# Mutating a nanobody against a bacterial DUF1801 domain-containing protein

Target sequence: MMPNAFASIDEYLAAVADPRQRATLEKLRRTIKSTVPHAEECFSYGMPAFRVGKPLVAFAAARRHCALYPMSGRIIAELADELSKFDTSKGTIRFQPERPPSAALLRRIIRARLAEIESATSKKSAKGKSVKKKCAKAKTANGKSVKKKTAKNK

Starting nanobody (numbered sequentially, not by an antibody scheme): QVQLVESGGGLVQAGGSLRLSCAASGFDGTVWRMEWYRQAPGKEREGVAVIDPVGHGTRYADSVKGRFTISRDNAKNTVYLQMNSLKPEDTAVYYCNVIIEDRDGFLQDYWGQGTQVTVSA

This is the structural model for those sequences.
Amino acid sequence: MMPNAFASIDEYLAAVADPRQRATLEKLRRTIKSTVPHAEECFSYGMPAFRVGKPLVAFAAARRHCALYPMSGRIIAELADELSKFDTSKGTIRFQPERPPSAALLRRIIRARLAEIESATSKKSAKGKSVKKKCAKAKTANGKSVKKKTAKNK
Amino acid sequence: QVQLVESGGGLVQAGGSLRLSCAASGFDGTVWRMEWYRQAPGKEREGVAVIDPVGHGTRYADSVKGRFTISRDNAKNTVYLQMNSLKPEDTAVYYCNVIIEDRDGFLQDYWGQGTQVTVSA
């Protein structure tokens, strides 16, 4: 099997050395799956992710924290009050494994992203083509590079 | 501007060794993960080794376990791939991939241009 493309999120989580990060991310994974049972597990940027045609959410064990990526430039700003206890950027929620987002907050984040996906998909199906973010399935290699930032590097 | 400088490739006889390096610079953000991939002629790009300082350590493709060692110099944001006991089937272009979280918290990956490794029988 390819080491840079885990075969499954189970393999990724088994490889997480810190048991606190592993346990917290296992619970986070279960909450996502129960919230959107039809979402497919996959990998995005070498990280475990879920998709519903488009990327739903990604998460990871980072060096000094766990991270949740809602795959949206809007959701963190929309939930700013509820996320005030977390270290956030426009695209990332960072947390210690001992203090993850509550299940209720996590479900709210995921449902907001799902609504974005479903709204955009309906519009694009009615009007034509869509531009999809890259998300490799859990059984495949890491996604191919997206060269947006480096495409003009000569 | 992000730059990845790969070096260390070349022609080597079967059973020999090479050491690849990939130095990352010119970025605003945090280096999250460093990886090596390879692509042989007519084949899909495949993962070879990964180093992630938190949660995962190092991981290798089954075909290279025991022969290849990935390492990292965090101060220099440089990843290395020591390749020993090389076989003709290791012939490929080897690519460095670096995943960076930018200042806005969005993930981006960057690829080196690749370095050729050729192992003669």

All structures and binding outcomes here are computational predictions of each variant's interface, not measurements.

## V54N and F106G

Q: In the starting design, our baseline, binder Val54 (CDR2) rests on target Ala62, and binder Phe106 (CDR3) lies against target Gly73, Lys90 and Gly91. What do V54N and F106G do together?

A: The variant scores far below the baseline and is dropped. The model finds no reliable way to dock it. Losing hydrophobic surface from both loops is a plausible cause, though the mutations cannot be judged separately.

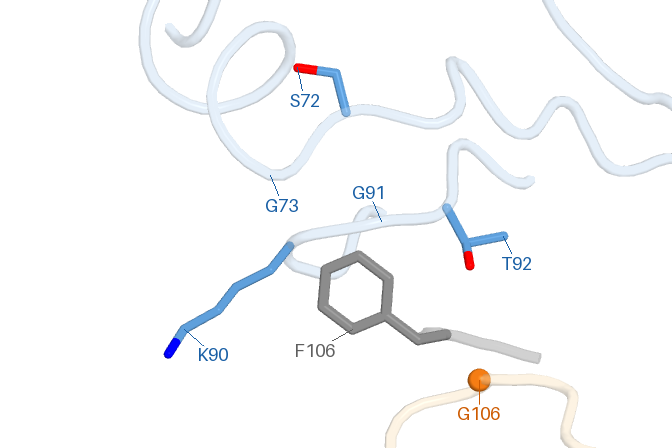
F106G near target Gly73, Lys90 and Gly91, with the old side chain in gray, the new in orange and target residues in blue. The close-ups each come from a single predicted structure, whose polar contacts are dashed; the text goes by what most predictions agree on, which may be fewer bonds.

## P53L

Q: Binder Pro53 in CDR2 only grazes target Arg63. How does P53L fare?

A: It is predicted to improve binding and becomes the baseline. Leu53 makes no consistent target contact, but the nanobody shifts position. Removing proline's backbone constraint may let CDR2 settle more comfortably.

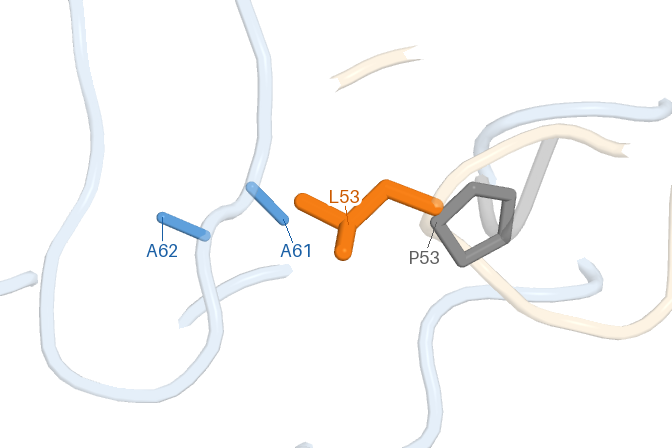
P53L beside target Ala61 and Ala62.

## D104E

Q: Binder Asp104 in CDR3 leans on target Lys90 and forms backbone-to-backbone hydrogen bonds with it and target Gly91. What is the effect of D104E?

A: The prediction is about level, so the baseline stays. Glu104 keeps those contacts and adds a salt bridge to target Lys90. Salt bridges between flexible surface side chains often yield little, because water already solvates both charges well.

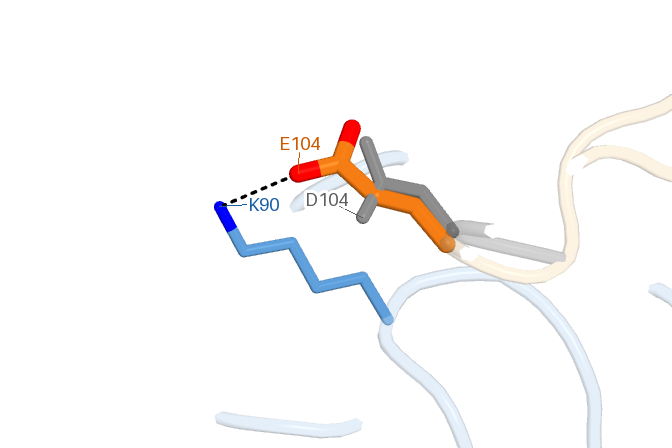
D104E with target Lys90.

## I99F and G105K

Q: In CDR3, binder Ile99 sits against target Tyr45, and the backbone of binder Gly105 hydrogen-bonds to target Thr92. What follows from I99F with G105K?

A: The predicted effect is positive, and both mutations enter the baseline. Phe99 stays on target Tyr45, while Lys105 has no lasting partner. The nanobody repositions: binder Asp104 loses its hold on target Lys90 and Gly91, but binder Tyr37 meets target Met1 and hydrogen-bonds to the Met2 backbone, and binder Val50 also reaches that methionine. Engaging the target's N-terminus may outweigh the losses, though neither mutation can be credited alone.

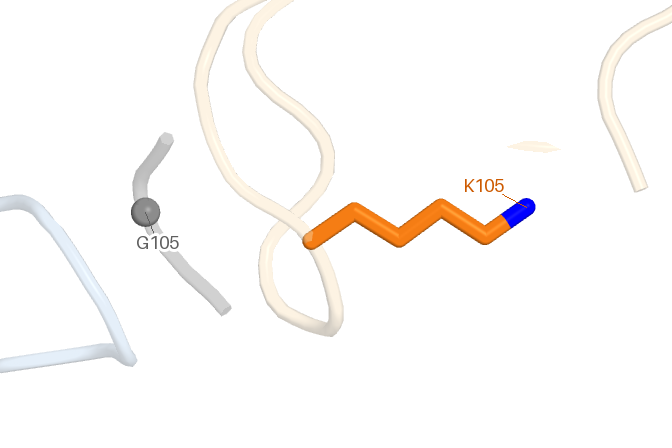
G105K, with no target residue near enough to draw.

## V50S

Q: Binder Val50 in CDR2 now presses against target Met2. How does V50S compare?

A: It is expected to be a weaker binder, so valine stays. Ser50 still touches target Met2, but binder Tyr37 stops packing there, while binder Arg59 picks up target Asn4. A small polar side chain probably makes a poorer seat for methionine.

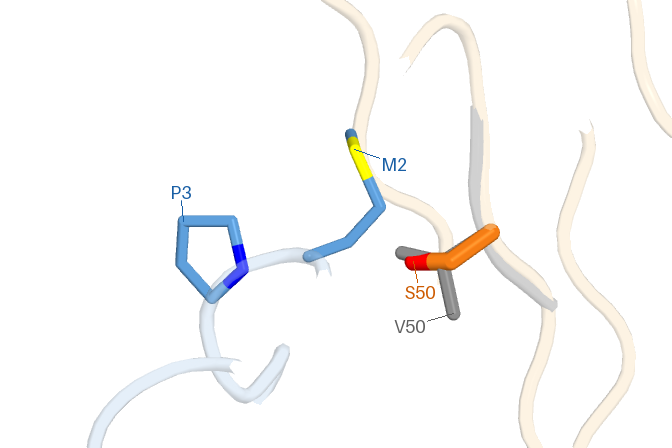
V50S near target Met2 and Pro3.

## F106L

Q: Binder Phe106 covers target Gly73, Lys90 and Gly91. What happens with F106L?

A: This variant scores below the baseline and is set aside. Leu106 retains target Gly73 and Lys90 but not Gly91, and binder Arg103 gains a hydrogen bond to the backbone of target Thr88. Glycines leave their backbone exposed, and a flat ring likely covers it better than branched leucine does.

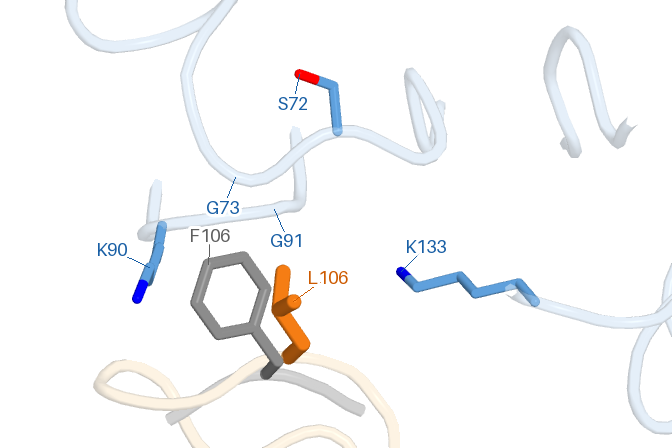
F106L among target Ser72, Gly73, Lys90 and Gly91.

## T30N

Q: Binder Thr30 in CDR1 just brushes target His65. What does T30N do?

A: The mutation is predicted to impair binding and is not kept. Asn30 lies at the fringe of target His65 and Arg94 without engaging either firmly. These contacts do not explain the decline.

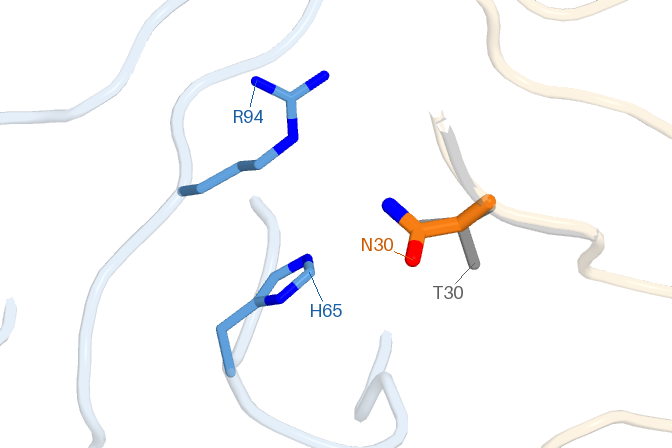
T30N near target His65 and Arg94.

## D104E on the current baseline

Q: Binder Asp104 now has only glancing contact with target Lys90. How does D104E behave in this setting?

A: Predicted binding is essentially unchanged, and the baseline stands. Glu104 is just as marginal to target Lys90, which suggests that side-chain length matters little here.

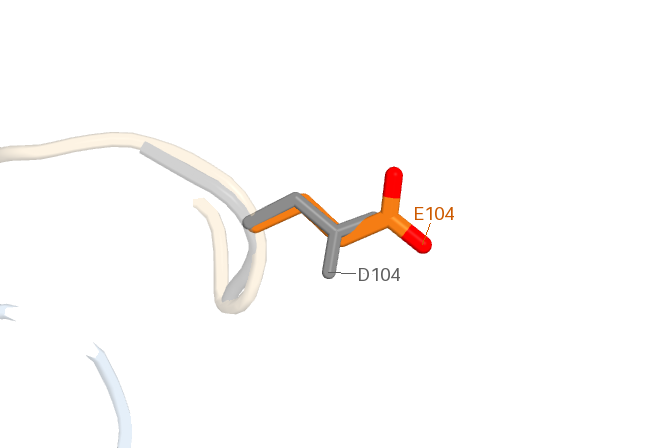
D104E, with no target residue within drawing range.

## A49F

Q: Binder Ala49, in the framework, is at the edge of target Met2. What comes of A49F?

A: The predicted effect is strongly negative, so alanine remains. Phe49 gains no real grip on target Met2. Meanwhile, binder Trp32 leaves target Ala60, Ala61 and Ala62 for Tyr45 and Gly46. Position 49 usually faces a nanobody's core, so a bulky ring may distort the surface that supports the binding loops.

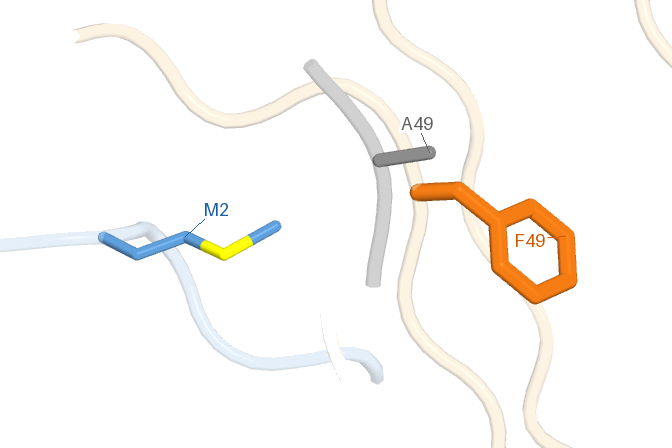
A49F with target Met2.

## D52N

Q: Binder Asp52 in CDR2 lightly touches target Ala5, Phe6 and Gly46. How does the uncharged replacement D52N fare?

A: It scores about even with the baseline and is not adopted. Asn52 packs against target Phe6 and hydrogen-bonds to the Gly46 backbone, and binder Arg33 and Val50 pick up target Asn4 and Ala5, respectively. However, binder Glu35 and Tyr37 lose their packing on the target's N-terminal methionines. The gains and losses appear to cancel.

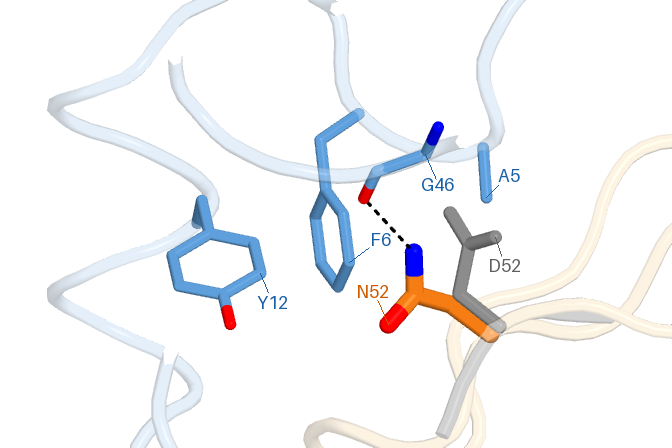
D52N among target Ala5, Phe6, Tyr12 and Gly46.

## N97R and D104E

Q: In CDR3, binder Asn97 has no regular target partner, and binder Asp104 skims target Lys90. What do N97R and D104E do in combination?

A: The variant is expected to be a stronger binder, and both mutations carry forward. Arg97 just reaches target Met1, and Glu104 remains peripheral. Binder Asp52 gains packing on target Phe6, while binder Trp32 trades target Ala61, Ala62 and Ala67 for a hydrogen bond to the Tyr45 backbone. D104E alone is neutral on the same baseline, which points to Arg97, either by itself or together with Glu104. Its faint contact offers no clear mechanism.

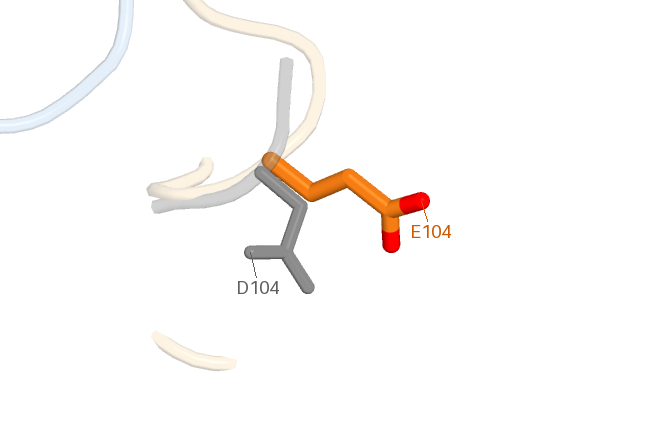
D104E, shown without target residues because none is close enough.

## A49L and V50F

Q: Binder Ala49 hardly meets target Met2, whereas binder Val50 lies firmly against it. What is the result of A49L with V50F?

A: The pair is predicted to impair binding severely and is discarded. No dependable complex emerges. Crowding is a reasonable guess, consistent with A49F, but the share due to V50F is unknown.

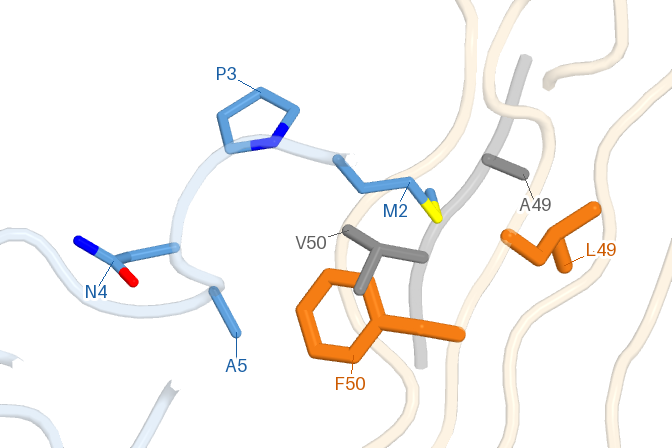
V50F and A49L beside target Met2, Pro3, Asn4 and Ala5.

## G47S and E101K

Q: Binder framework residue Gly47 grazes target Met2. Binder Glu101 in CDR3 hydrogen-bonds to target Tyr69, packs against it and Thr92, and forms a salt bridge with target Arg94. How do G47S and E101K fare?

A: They score far below the baseline, which is retained. The model cannot place this nanobody with confidence. A lysine facing target Arg94 would turn attraction into repulsion, a likely problem, although G47S may also contribute.

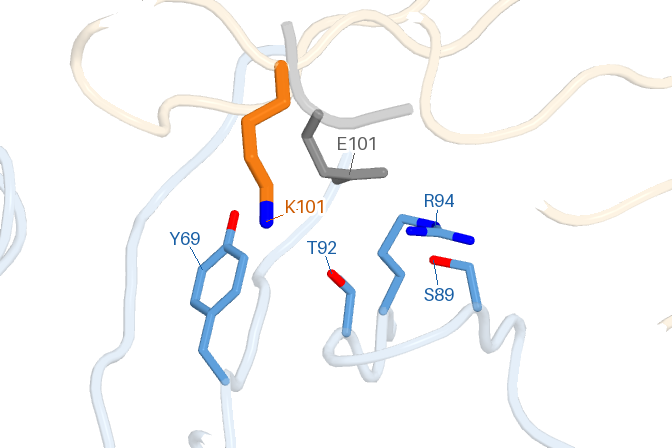
E101K with target Tyr69, Ser89, Thr92 and Arg94.

## G55V and D109V

Q: Binder Gly55 (CDR2) is in slight contact with target Ala15, as binder Asp109 (CDR3) is with target Tyr45. What do G55V and D109V bring?

A: The predicted effect is negative, and neither is kept. Val55 nestles against target Phe6, Tyr12, Ala15 and Val16, Val109 against target Tyr45, and binder Val54 against target Ala62. Yet binder Arg33 loses its hydrogen bonds to the backbone of target Met2 and Pro3, and binder Tyr37 leaves target Met1. The new packing may come at the expense of the fit elsewhere, or CDR2 may need glycine's flexibility.

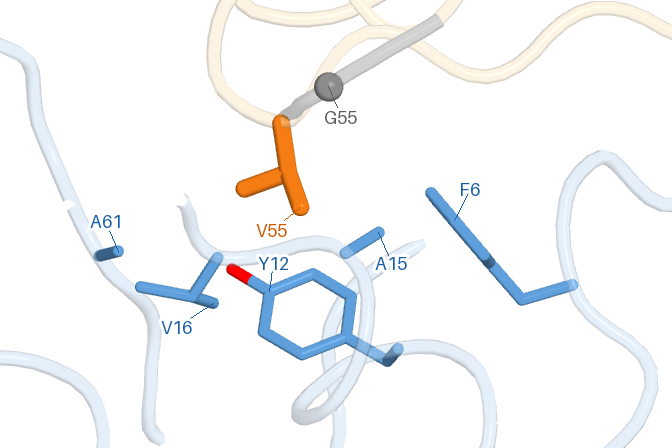
G55V against target Phe6, Tyr12, Ala15 and Val16.

## R97K and D109E

Q: Binder Arg97 and Asp109 lie at the margins of target Met1 and Tyr45, respectively. What happens with the charge-preserving pair R97K and D109E?

A: A weaker binder is expected, so the baseline holds. Neither new residue keeps a stable target contact. Binder Trp32 regains target Ala61 and Ala62 and moves its hydrogen bond from target Tyr45 to Tyr69. Binder Arg103 slips off target Ser89, and binder Phe106 off target Lys90. Side-chain shape seems to matter beyond charge at one or both mutated positions.

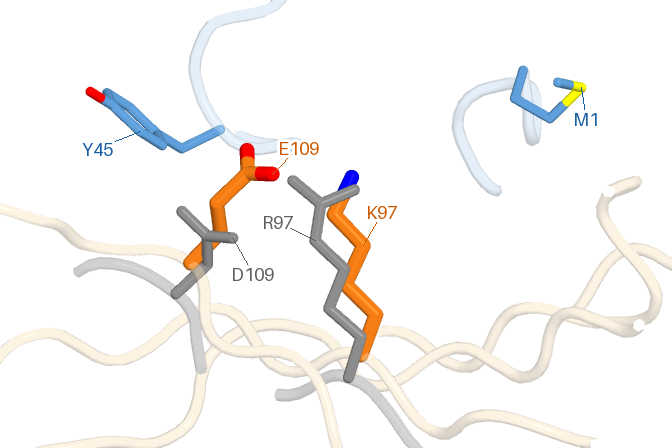
D109E and R97K near target Met1 and Tyr45.

## F99L

Q: Binder Phe99 rests on target Tyr45. How does F99L compare?

A: It scores above the baseline and replaces it. Leu99 maintains the packing on target Tyr45. Binder Trp32 returns to target Ala61 and Ala62 and hydrogen-bonds to target Tyr69 instead of Tyr45, while binder Arg33 releases the backbone of target Met2 and Pro3. Leucine may supply hydrophobic contact with less crowding. The same Trp32 movement accompanies R97K with D109E, so it cannot by itself explain the gain.

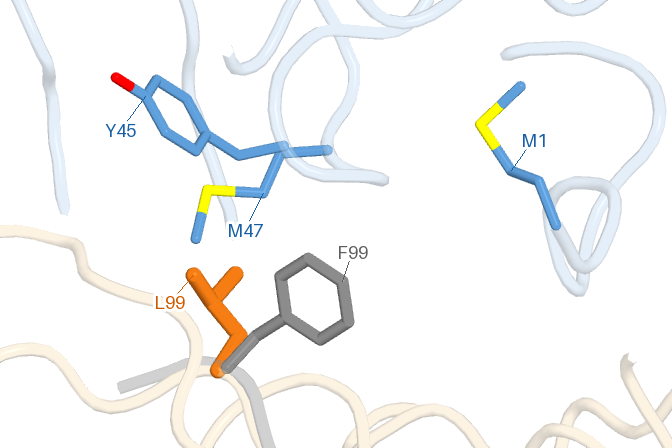
F99L near target Met1, Tyr45 and Met47.

## L99N

Q: Binder Leu99 sits against the ring of target Tyr45. What does the similarly sized L99N do?

A: It is predicted to impair binding, and leucine stays. Asn99 scarcely reaches target Tyr45, and binder Asn74 loses contact with target Arg63. A polar amide is probably a poor substitute for a hydrocarbon surface against this ring.

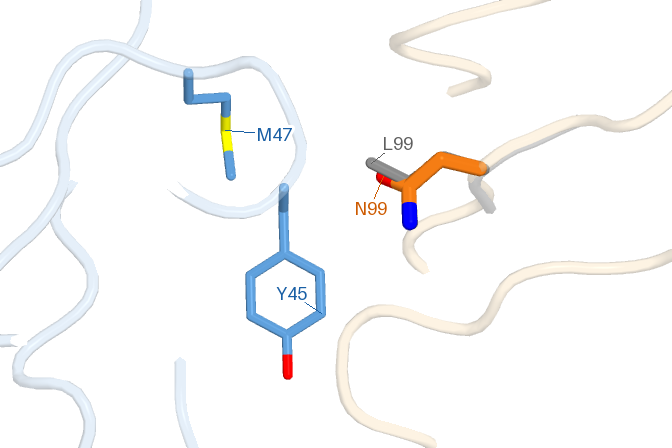
L99N beside target Tyr45 and Met47.

## The resulting design

The best design overall is the F99L variant, which carries P53L, N97R, I99L, D104E and G105K relative to the start. It scores far above the starting nanobody, and its interface is modelled with confidence.

Final sequence: QVQLVESGGGLVQAGGSLRLSCAASGFDGTVWRMEWYRQAPGKEREGVAVIDLVGHGTRYADSVKGRFTISRDNAKNTVYLQMNSLKPEDTAVYYCRVLIEDREKFLQDYWGQGTQVTVSA

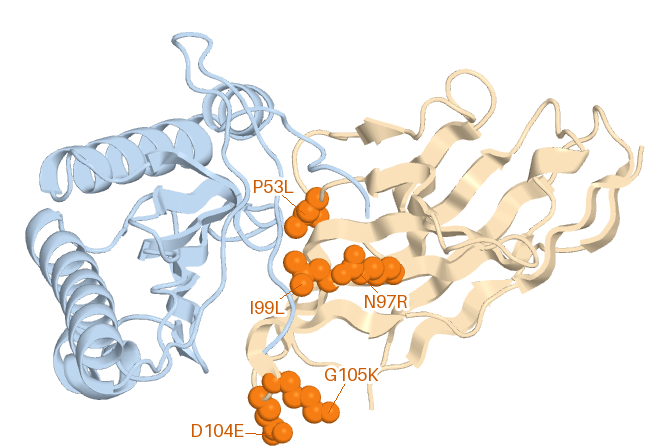
The whole final complex, with the target in pale blue, the binder in pale orange and side chains that differ from the start as orange spheres.

## What this target wants from a binder

The predictions favor hydrophobic cover for target Tyr45, Met47 and Tyr69. Binder Leu107 touches all three, and binder position 99 does better against the first with leucine than with phenylalanine or asparagine. Binder Trp32, never mutated, spans target Met47, Ala60 to Ala62 and Ala67 and hydrogen-bonds to target Tyr69. At binder position 106, near target Lys90 and Gly91, an aromatic ring is preferred over leucine.

The target's N-terminal region also appears to suit nonpolar partners. Binder Tyr37 and Val50 cradle target Met2, and binder Val54 meets target Phe6, Tyr12, Ala15 and Val16. Nearby, leucine is favored over proline at binder position 53, which ends up against target Ala62.

Among the charged contacts, the predictions support keeping binder Glu101 opposite target Arg94 and Tyr69, although it is only tested in a double mutant. Binder Arg103 and Asp109 form modelled salt bridges with target Asp87 and Lys152, respectively, but the latter lies in a lysine-rich tail that may be mobile. Arginine is the best-supported choice at binder position 97, while either acidic residue serves at 104.

The predictions argue against bulk at binder position 49, serine at 50, asparagine at 30 or 99 and, less conclusively, a positive charge at 101. They also caution against adding contacts for their own sake, since new packing or a new salt bridge does not always improve predicted binding.